# Fitting a nanobody to a mixed nonpolar and acidic site on YhcG

A surface that mixes nonpolar side chains with carboxylates poses an awkward problem: a binder has to cover the greasy parts without burying a charge that has no partner. The site considered here is such a surface, on the putative ABC transporter ATP-binding protein YhcG from Marinococcus. All structures and binding effects below are computed, and none has been checked by experiment.

Target sequence: MITFDGVTKKFLNHTALENVTIEIPAKGVTGVVGENGSGKSTLLKLAGGLLRPDKGEVTYKGAPVSRKDSSRIAYLSENDHIYAFFRIDELINYQASQFPDFNKQRAYDMLDFMNLDPAQRIKTLSKGNRGRVKIVVTLAREAELLLLDEPLSGLDPIVRRSIIQSLVSFVDVEAQGVLISTHEVSEMDPLLDRVLVLRQQHVLDMEDSEAIREQFGVDTAGWMEHIYARERNVY

Starting nanobody: QLQLVESGGGLVQAGGSMRLSCAASRNINRYLIGWHRQAPGKQRELVAKILLFFPSYADSVKGRFTISRDNTKNTVYLQMNSLKVEDTAVYYCAAYRIARGLTYWGQGTQVTVSS

A model of the two together, with the target as the first chain:
């Protein structure tokens, strides 16, 4: 269980999250959905202990989160910085040396799954293939919690599909938790166990994907339309 | 744990159509679902598979068969059009939980295509 209790996070000129109180299950896939600027990245960084709240507390399994949790938490940032001077296999060896929970065989299985050549130099990769490599080294961690910040952003549809398929194939949701941020939910919807809706620095709602389908008979995008209408007092 | 029940098989004339169903006892979003077939005296072969909503087909059935799923049910379908005598086989539904290395099979349904 990841718990936000009255959490506010501010930066110099703006509030990124305001008075957030929510409990997110520590297992399964939670989609953090909202427009850019709604607080998605900040929420993920707070959950991972990469940021401290200005008010309130973030706990993971009952203990305050901190940067010390990096041994249990894997974070994929939205930037595409990876060591350009490495071959893919050299990056894998480096990651294995830095993270005791890094599973090299899993990394190579994912490279095969995505048709990536381990001998290829990272500097020669397309943006899409760099995105795939970032996913490989993140998911090869046997971490308790995976934090994926806009993992599909800026990628073409074929690359996005391969990343989604890798998440379904290689993440054990009975042992691992995943928080995935996105501003476009449609491609992620079948992957999600829960949806958390952010708007204008606030959590509007969180609901289980099965309950959305049963109660509304619609997909997640349709459910979000109902929530937005509710917030405007419009039907 | 996961149970799969195939239905929809039977006898059809060449050039005809048939729809197979695979009903799962649980949510299948985490499973790669495949239709396999085994003709008499031949090895079982993958015909079509679907992961979430992303289908893939064997070359022998591309353009004739369509795999799909119902978003509101735990059911996967195989629509078979322009059937040939060579499509005669027992058709099996399989569910693969890749992350755990688990595979579940249905009992199969007979499809017979007569000339």
């Amino acid at each position: 269980m990841i718990t936000f209790d009255g959490v506010t996070k501010k930066f110099l000129n703006h509030t990124a999250l305001e008075n957030v109180t929510i409990e997110i299950p520590a297992k399964g896939v939670t989609g953090v959905v909202g427009e850019n600027g709604s607080g998605k990245s900040t929420l993920l960084k707070l959950a991972g202990g990469l940021l401290r709240p200005d008010k309130g507390e973030v706990t993971y399994k009952g203990a305050p989160v901190s940067r010390k949790d990096s041994s249990r938490i894997a974070y994929l940032s939205e930037n595409d910085h990876i060591y350009a001077f490495f071959r893919i296999d050299e990056l894998i060896n480096y990651q294995a040396s830095q993270f005791p929970d890094f599973n090299k065989q899993r990394a190579y299985d994912m490279l095969d799954f995505m048709n990536l050549d381990p001998a290829q130099r990272i500097k020669t990769l397309s943006k899409g293939n760099r995105g795939r490599v970032k996913i490989v080294v993140t998911l090869a961690r046997e971490a308790e919690l995976l934090l994926l910040d806009e993992p599909l952003s800026g990628l073409d549809p074929i690359v996005r599909r391969s990343i989604i398929q890798s998440l379904v194939s290689f993440v054990d949701v009975e042992a691992q938790g995943v928080l995935i941020s996105t501003h476009e939910v449609s491609e992620m919807d079948p992957l999600l166990d829960r949806v958390l809706v952010l708007r204008q620095q606030h959590v509007l709602d969180m609901e289980d994907s099965e309950a959305i389908r049963e109660q509304f008979g619609v997909d997640t995008a349709g459910w979000m339309e109902h929530i937005y209408a509710r917030e405007r007092n419009v039907y | 744990q996961l149970q799969l029940v195939e239905s929809g098989g039977g006898l059809v004339q060449a050039g005809g159509s048939m729809r197979l169903s695979c009903a799962a006892s649980r949510n299948i979003n985490r499973y790669l679902i495949g239709w396999h077939r085994q003709a008499p005296g031949k090895q079982r072969e993958l015909v079509a598979k679907i992961l979430l909503f992303f289908p893939s087909y064997a070359d022998s059935v591309k353009g004739r068969f369509t795999i799909s799923r119902d978003n509101t049910k735990n059911t996967v379908y195989l629509q078979m059009n322009s059937l040939k005598v060579e499509d005669t086989a027992v058709y099996y539904c399989a569910a693969y939980r890749i992350a755990r290395g688990l595979t579940y099979w249905g009992q199969g349904t007979q499809v017979t295509v007569s000339s």

Numbering runs sequentially along each chain and follows no antibody scheme. Each step modifies the working design, meaning the best one so far, and substitutions are always in the binder.

## The three binding loops

Step 1 combines F53->V in CDR2 with A99->Y in CDR3. The starting design has no reliable pose, so neither original residue has an assignable partner. The pair renders the binder less potent in the prediction. The variant's placement is also uncertain, and the two effects cannot be separated.

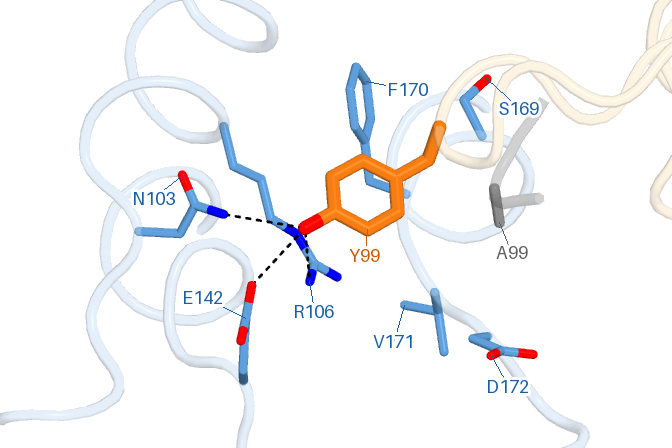
A99->Y with target S169, F170 and D172 among the residues drawn; close-ups show the old side chain in gray, the new in orange and the target in blue. Dashes in these pictures mark polar contacts in a single prediction; the description keeps to bonds found in a majority of the models.

Step 2, I98->R, puts a charge in place of a CDR3 hydrocarbon whose contacts are unknown. Following it, the target is expected to be bound worse than by the working design. No dependable pose shows why.

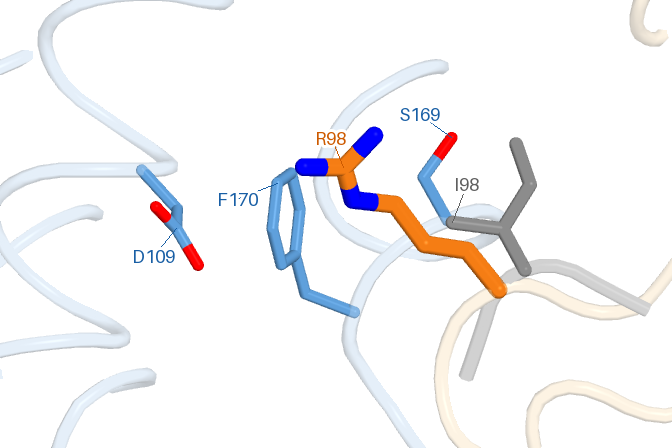
I98->R with target D109, S169 and F170.

Step 3, F53->I, trades a CDR2 ring with no assigned partner for a branched chain. Predicted affinity decreases, again with no settled interface to interpret.

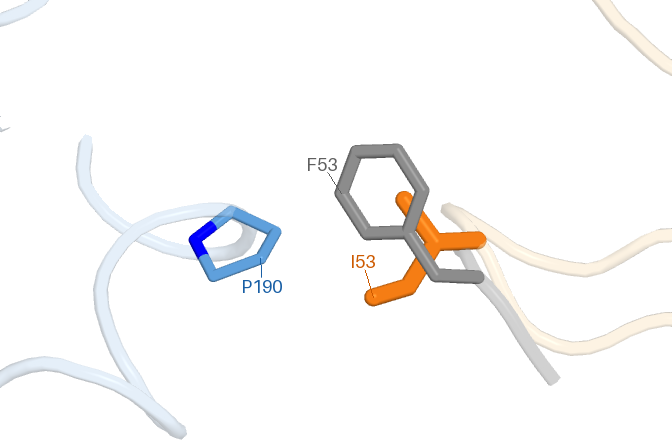
F53->I with target P190.

Step 4 makes two unplaced polar residues hydrophobic, through N27->W in CDR1 and R100->L in CDR3. This variant shows poorer modelled binding, and the added nonpolar surface finds no definite home.

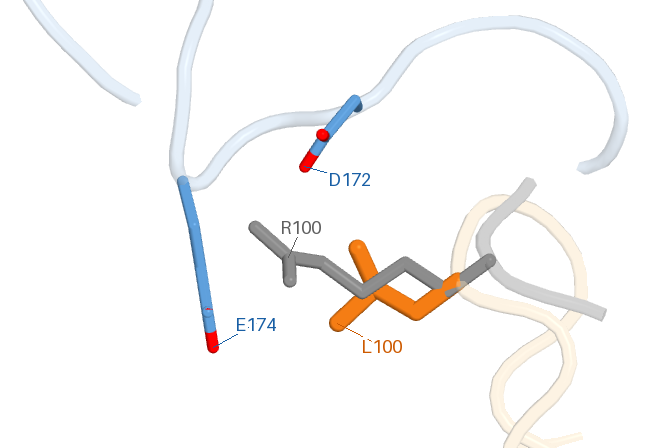
R100->L with target D172 and E174.

Step 5, N29->R, replaces a short CDR1 amide, also without known contacts, with a long cation. The computed result is essentially no change from the working design. The pose stays unresolved, and the starting sequence is retained.

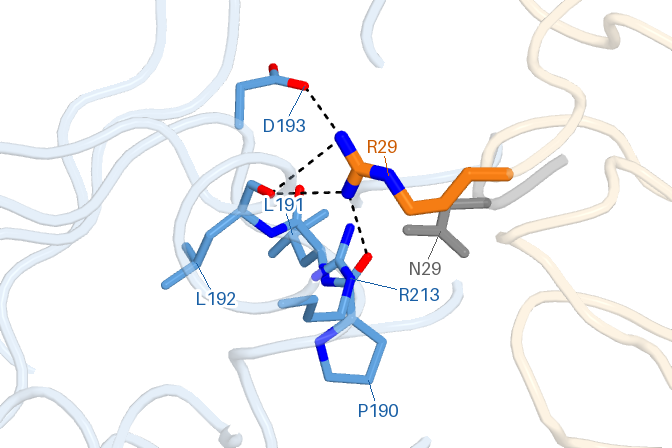
N29->R with target P190, L191, L192, D193 and R213.

Step 6 changes two CDR2 hydrophobes with undetermined partners, through L52->R and F54->W. Together they render the binder less potent in the model, with no trustworthy contacts to implicate either one.

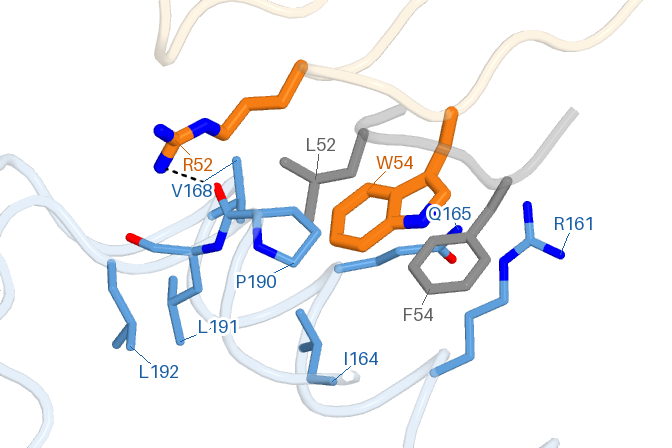
L52->R and F54->W with target residues including R161, Q165, V168 and P190.

Step 7 pairs N27->H in CDR1 with F54->Y in CDR2, neither position having an established contact. Following these substitutions, the target is predicted to be bound less well. The geometry remains too uncertain to suggest a cause.

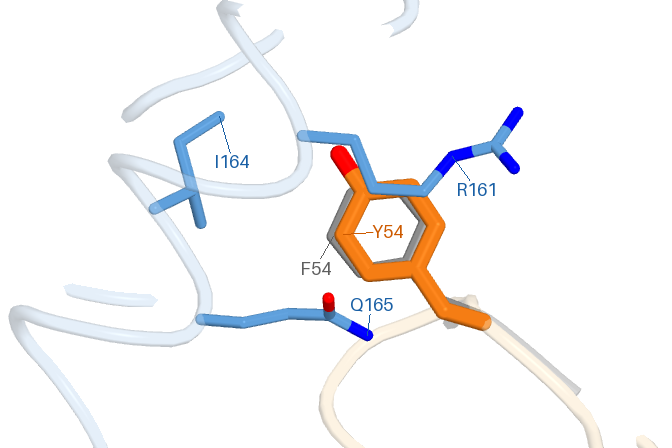
F54->Y with target R161, I164 and Q165.

Step 8 combines N29->R with Y31->W, both at CDR1 positions lacking defined partners. Predicted affinity increases, and both substitutions enter the working design. A credible pose now emerges: binder R29 forms a salt bridge with target D193 and a hydrogen bond to the backbone of target P190. Binder W31 makes no persistent target contact. Since N29->R alone is neutral, the tryptophan may help indirectly, perhaps by shaping the loop, but it is never tested by itself.

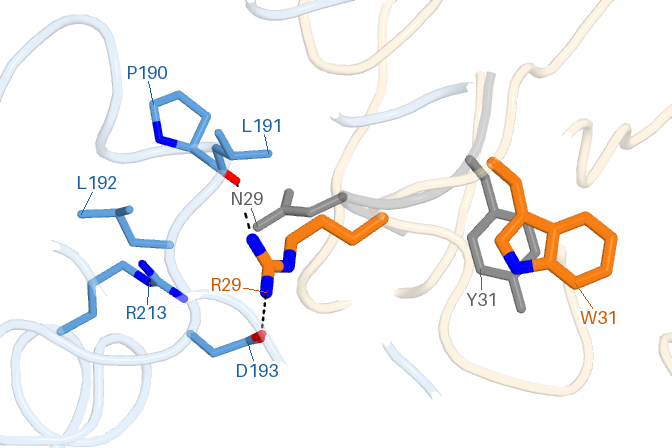
N29->R and Y31->W with target P190, L191, L192, D193 and R213.

## CDR2 at target P190

Step 9 tries F53->I again, now with the binder's phenylalanine resting against target P190. The variant shows better predicted binding and is carried forward. The isoleucine touches the same proline, so the gain may reflect a better fit for the smaller, branched chain. The same substitution is unfavorable in step 3, which suggests that its value depends on the CDR1 changes.

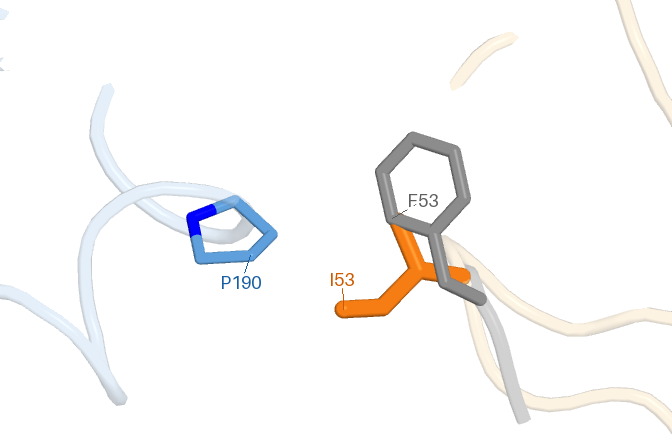
F53->I with target P190.

## CDR3 along target S169 to E174

Step 10, I98->S, shortens a side chain that lies against target S169 and F170. The prediction is a large regression from the working design. Serine hydrogen bonds to the backbone of target S169, but the packing disappears. A hydrogen bond that competes with water probably cannot repay the lost nonpolar contact.

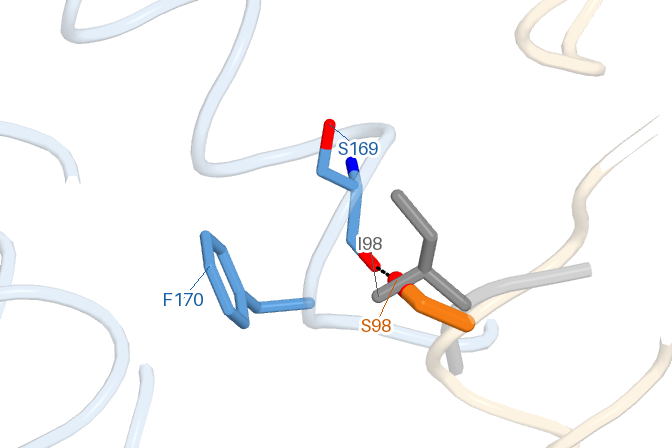
I98->S with target S169 and F170.

Step 11, R97->Y, replaces an arginine that forms a salt bridge with target D172. It renders the binder more potent in the model and joins the working design. Tyrosine hydrogen bonds to target D172, packs against it, and makes another hydrogen bond to the backbone of target V173. Its rigid ring and hydroxyl seem to suit this spot better than a flexible cation, even beside an acid.

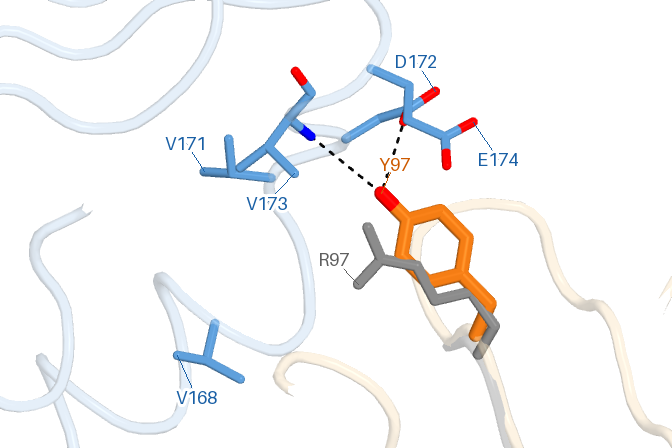
R97->Y with target V168, V171, D172, V173 and E174.

Step 12, Y97->A, removes the side chain engaging target D172 and V173. Following it, the target is expected to be bound far worse. Alanine holds no lasting contact, and binder R100 also loses its salt bridge to target D172. The tyrosine therefore appears both to grip the target and to position the neighboring part of the loop.

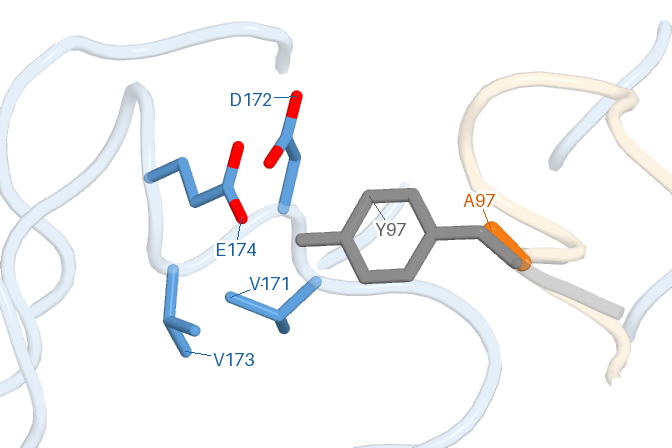
Y97->A with target V171, D172, V173 and E174.

Step 13 revisits I98->R, with the isoleucine now seated on target S169 and F170. Predicted affinity roughly matches the working design, which keeps I98. Arginine packs against the same two residues, plausibly through its methylene chain, which would explain why it is tolerated where serine is not. Its penalty in step 2 suggests that this tolerance depends on the surrounding interface.

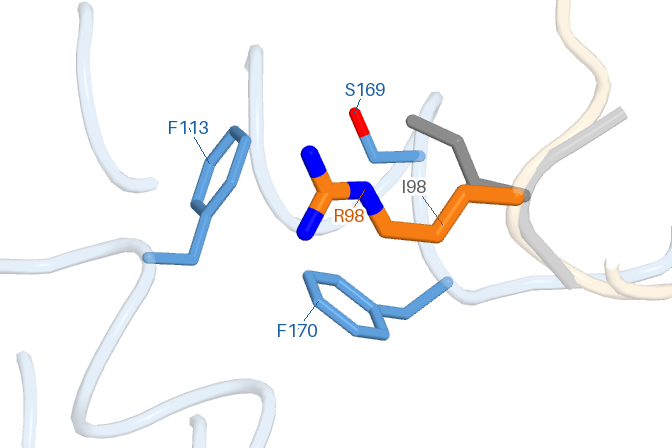
I98->R with target F113, S169 and F170.

## CDR1 and CDR2 around target P190

Step 14, R29->Y, changes the residue that pairs with target D193 and hydrogen bonds to the backbone of target P190. The variant shows about the same computed binding, so R29 stays. Tyrosine keeps the backbone hydrogen bond and leans on the proline, which may offset the missing salt bridge.

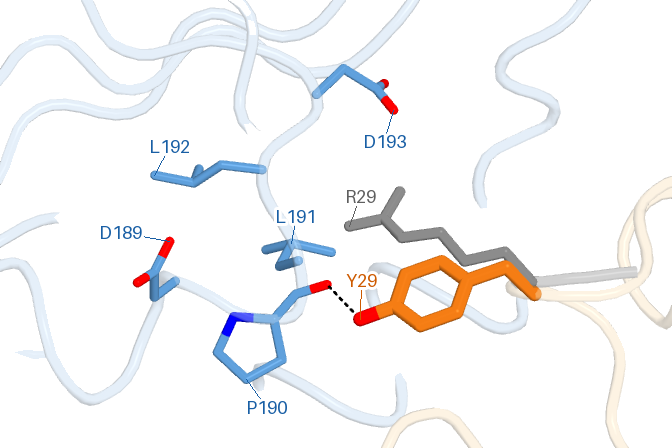
R29->Y with target D189, P190, L191, L192 and D193.

Step 15, I53->F, restores the ring where isoleucine meets target P190. The modelled result is a regression from the working design. Phenylalanine still touches the proline, so the contacts alone do not explain the drop, although it agrees with the shape preference inferred in step 9.

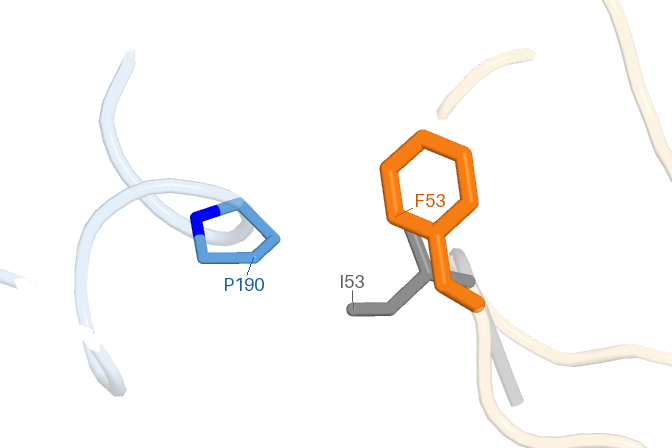
I53->F with target P190.

Step 16, L52->M, alters a leucine nestled against target V168 and P190. It is predicted to render the binder less potent. Methionine reaches both residues, but binder Y97 loses its hydrogen bond to the backbone of target V173. The longer, more flexible chain may shift how the nanobody sits, with consequences in another loop.

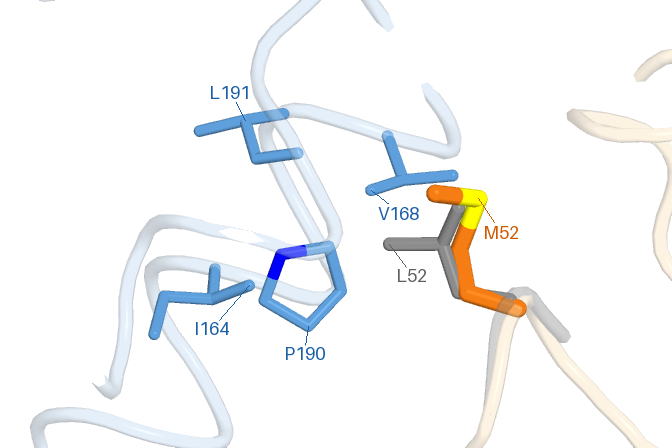
L52->M with target I164, V168, P190 and L191.

## The interface as a whole

The best design is the one from step 11, carrying N29->R, Y31->W, F53->I and R97->Y. It is predicted to bind far better than the start, with moderate confidence in the modelled interface.

Final sequence: QLQLVESGGGLVQAGGSMRLSCAASRNIRRWLIGWHRQAPGKQRELVAKILLIFPSYADSVKGRFTISRDNTKNTVYLQMNSLKVEDTAVYYCAAYYIARGLTYWGQGTQVTVSS

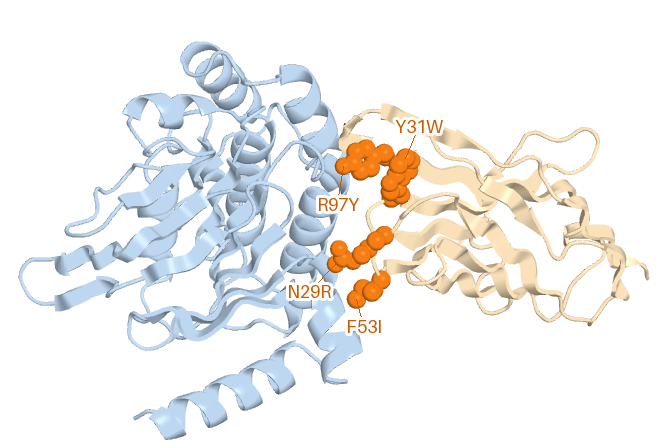
The final complex, with the target in pale blue, the binder in pale orange and side chains that differ from the start as orange spheres.

The predictions favor nonpolar packing from CDR2. Binder L52 covers target V168 and P190, with I53 also on the proline, and branched aliphatic chains are preferred at both positions. Binder L51 meets target Q165 and V168, while binder F54 meets target R161 and Q165, though neither is tested alone.

In CDR3, the models favor tyrosine at 97 to engage target D172 and the V173 backbone, and a side chain at 98 large enough to pack against target S169 and F170. Binder A99 adds a backbone hydrogen bond to target S169.

Arginines meet the target's acids: binder R26 pairs with target E174, binder R100 with target D172 and E174, and binder R29 and R30 with target D193. With W31 present, binder position 29 accepts either arginine or tyrosine, both of which reach the backbone of target P190.

In this pose, the predictions argue against small residues at binder positions 97 and 98, methionine at 52 and phenylalanine at 53. They also caution against assuming that the best partner for a carboxylate is always a positive charge.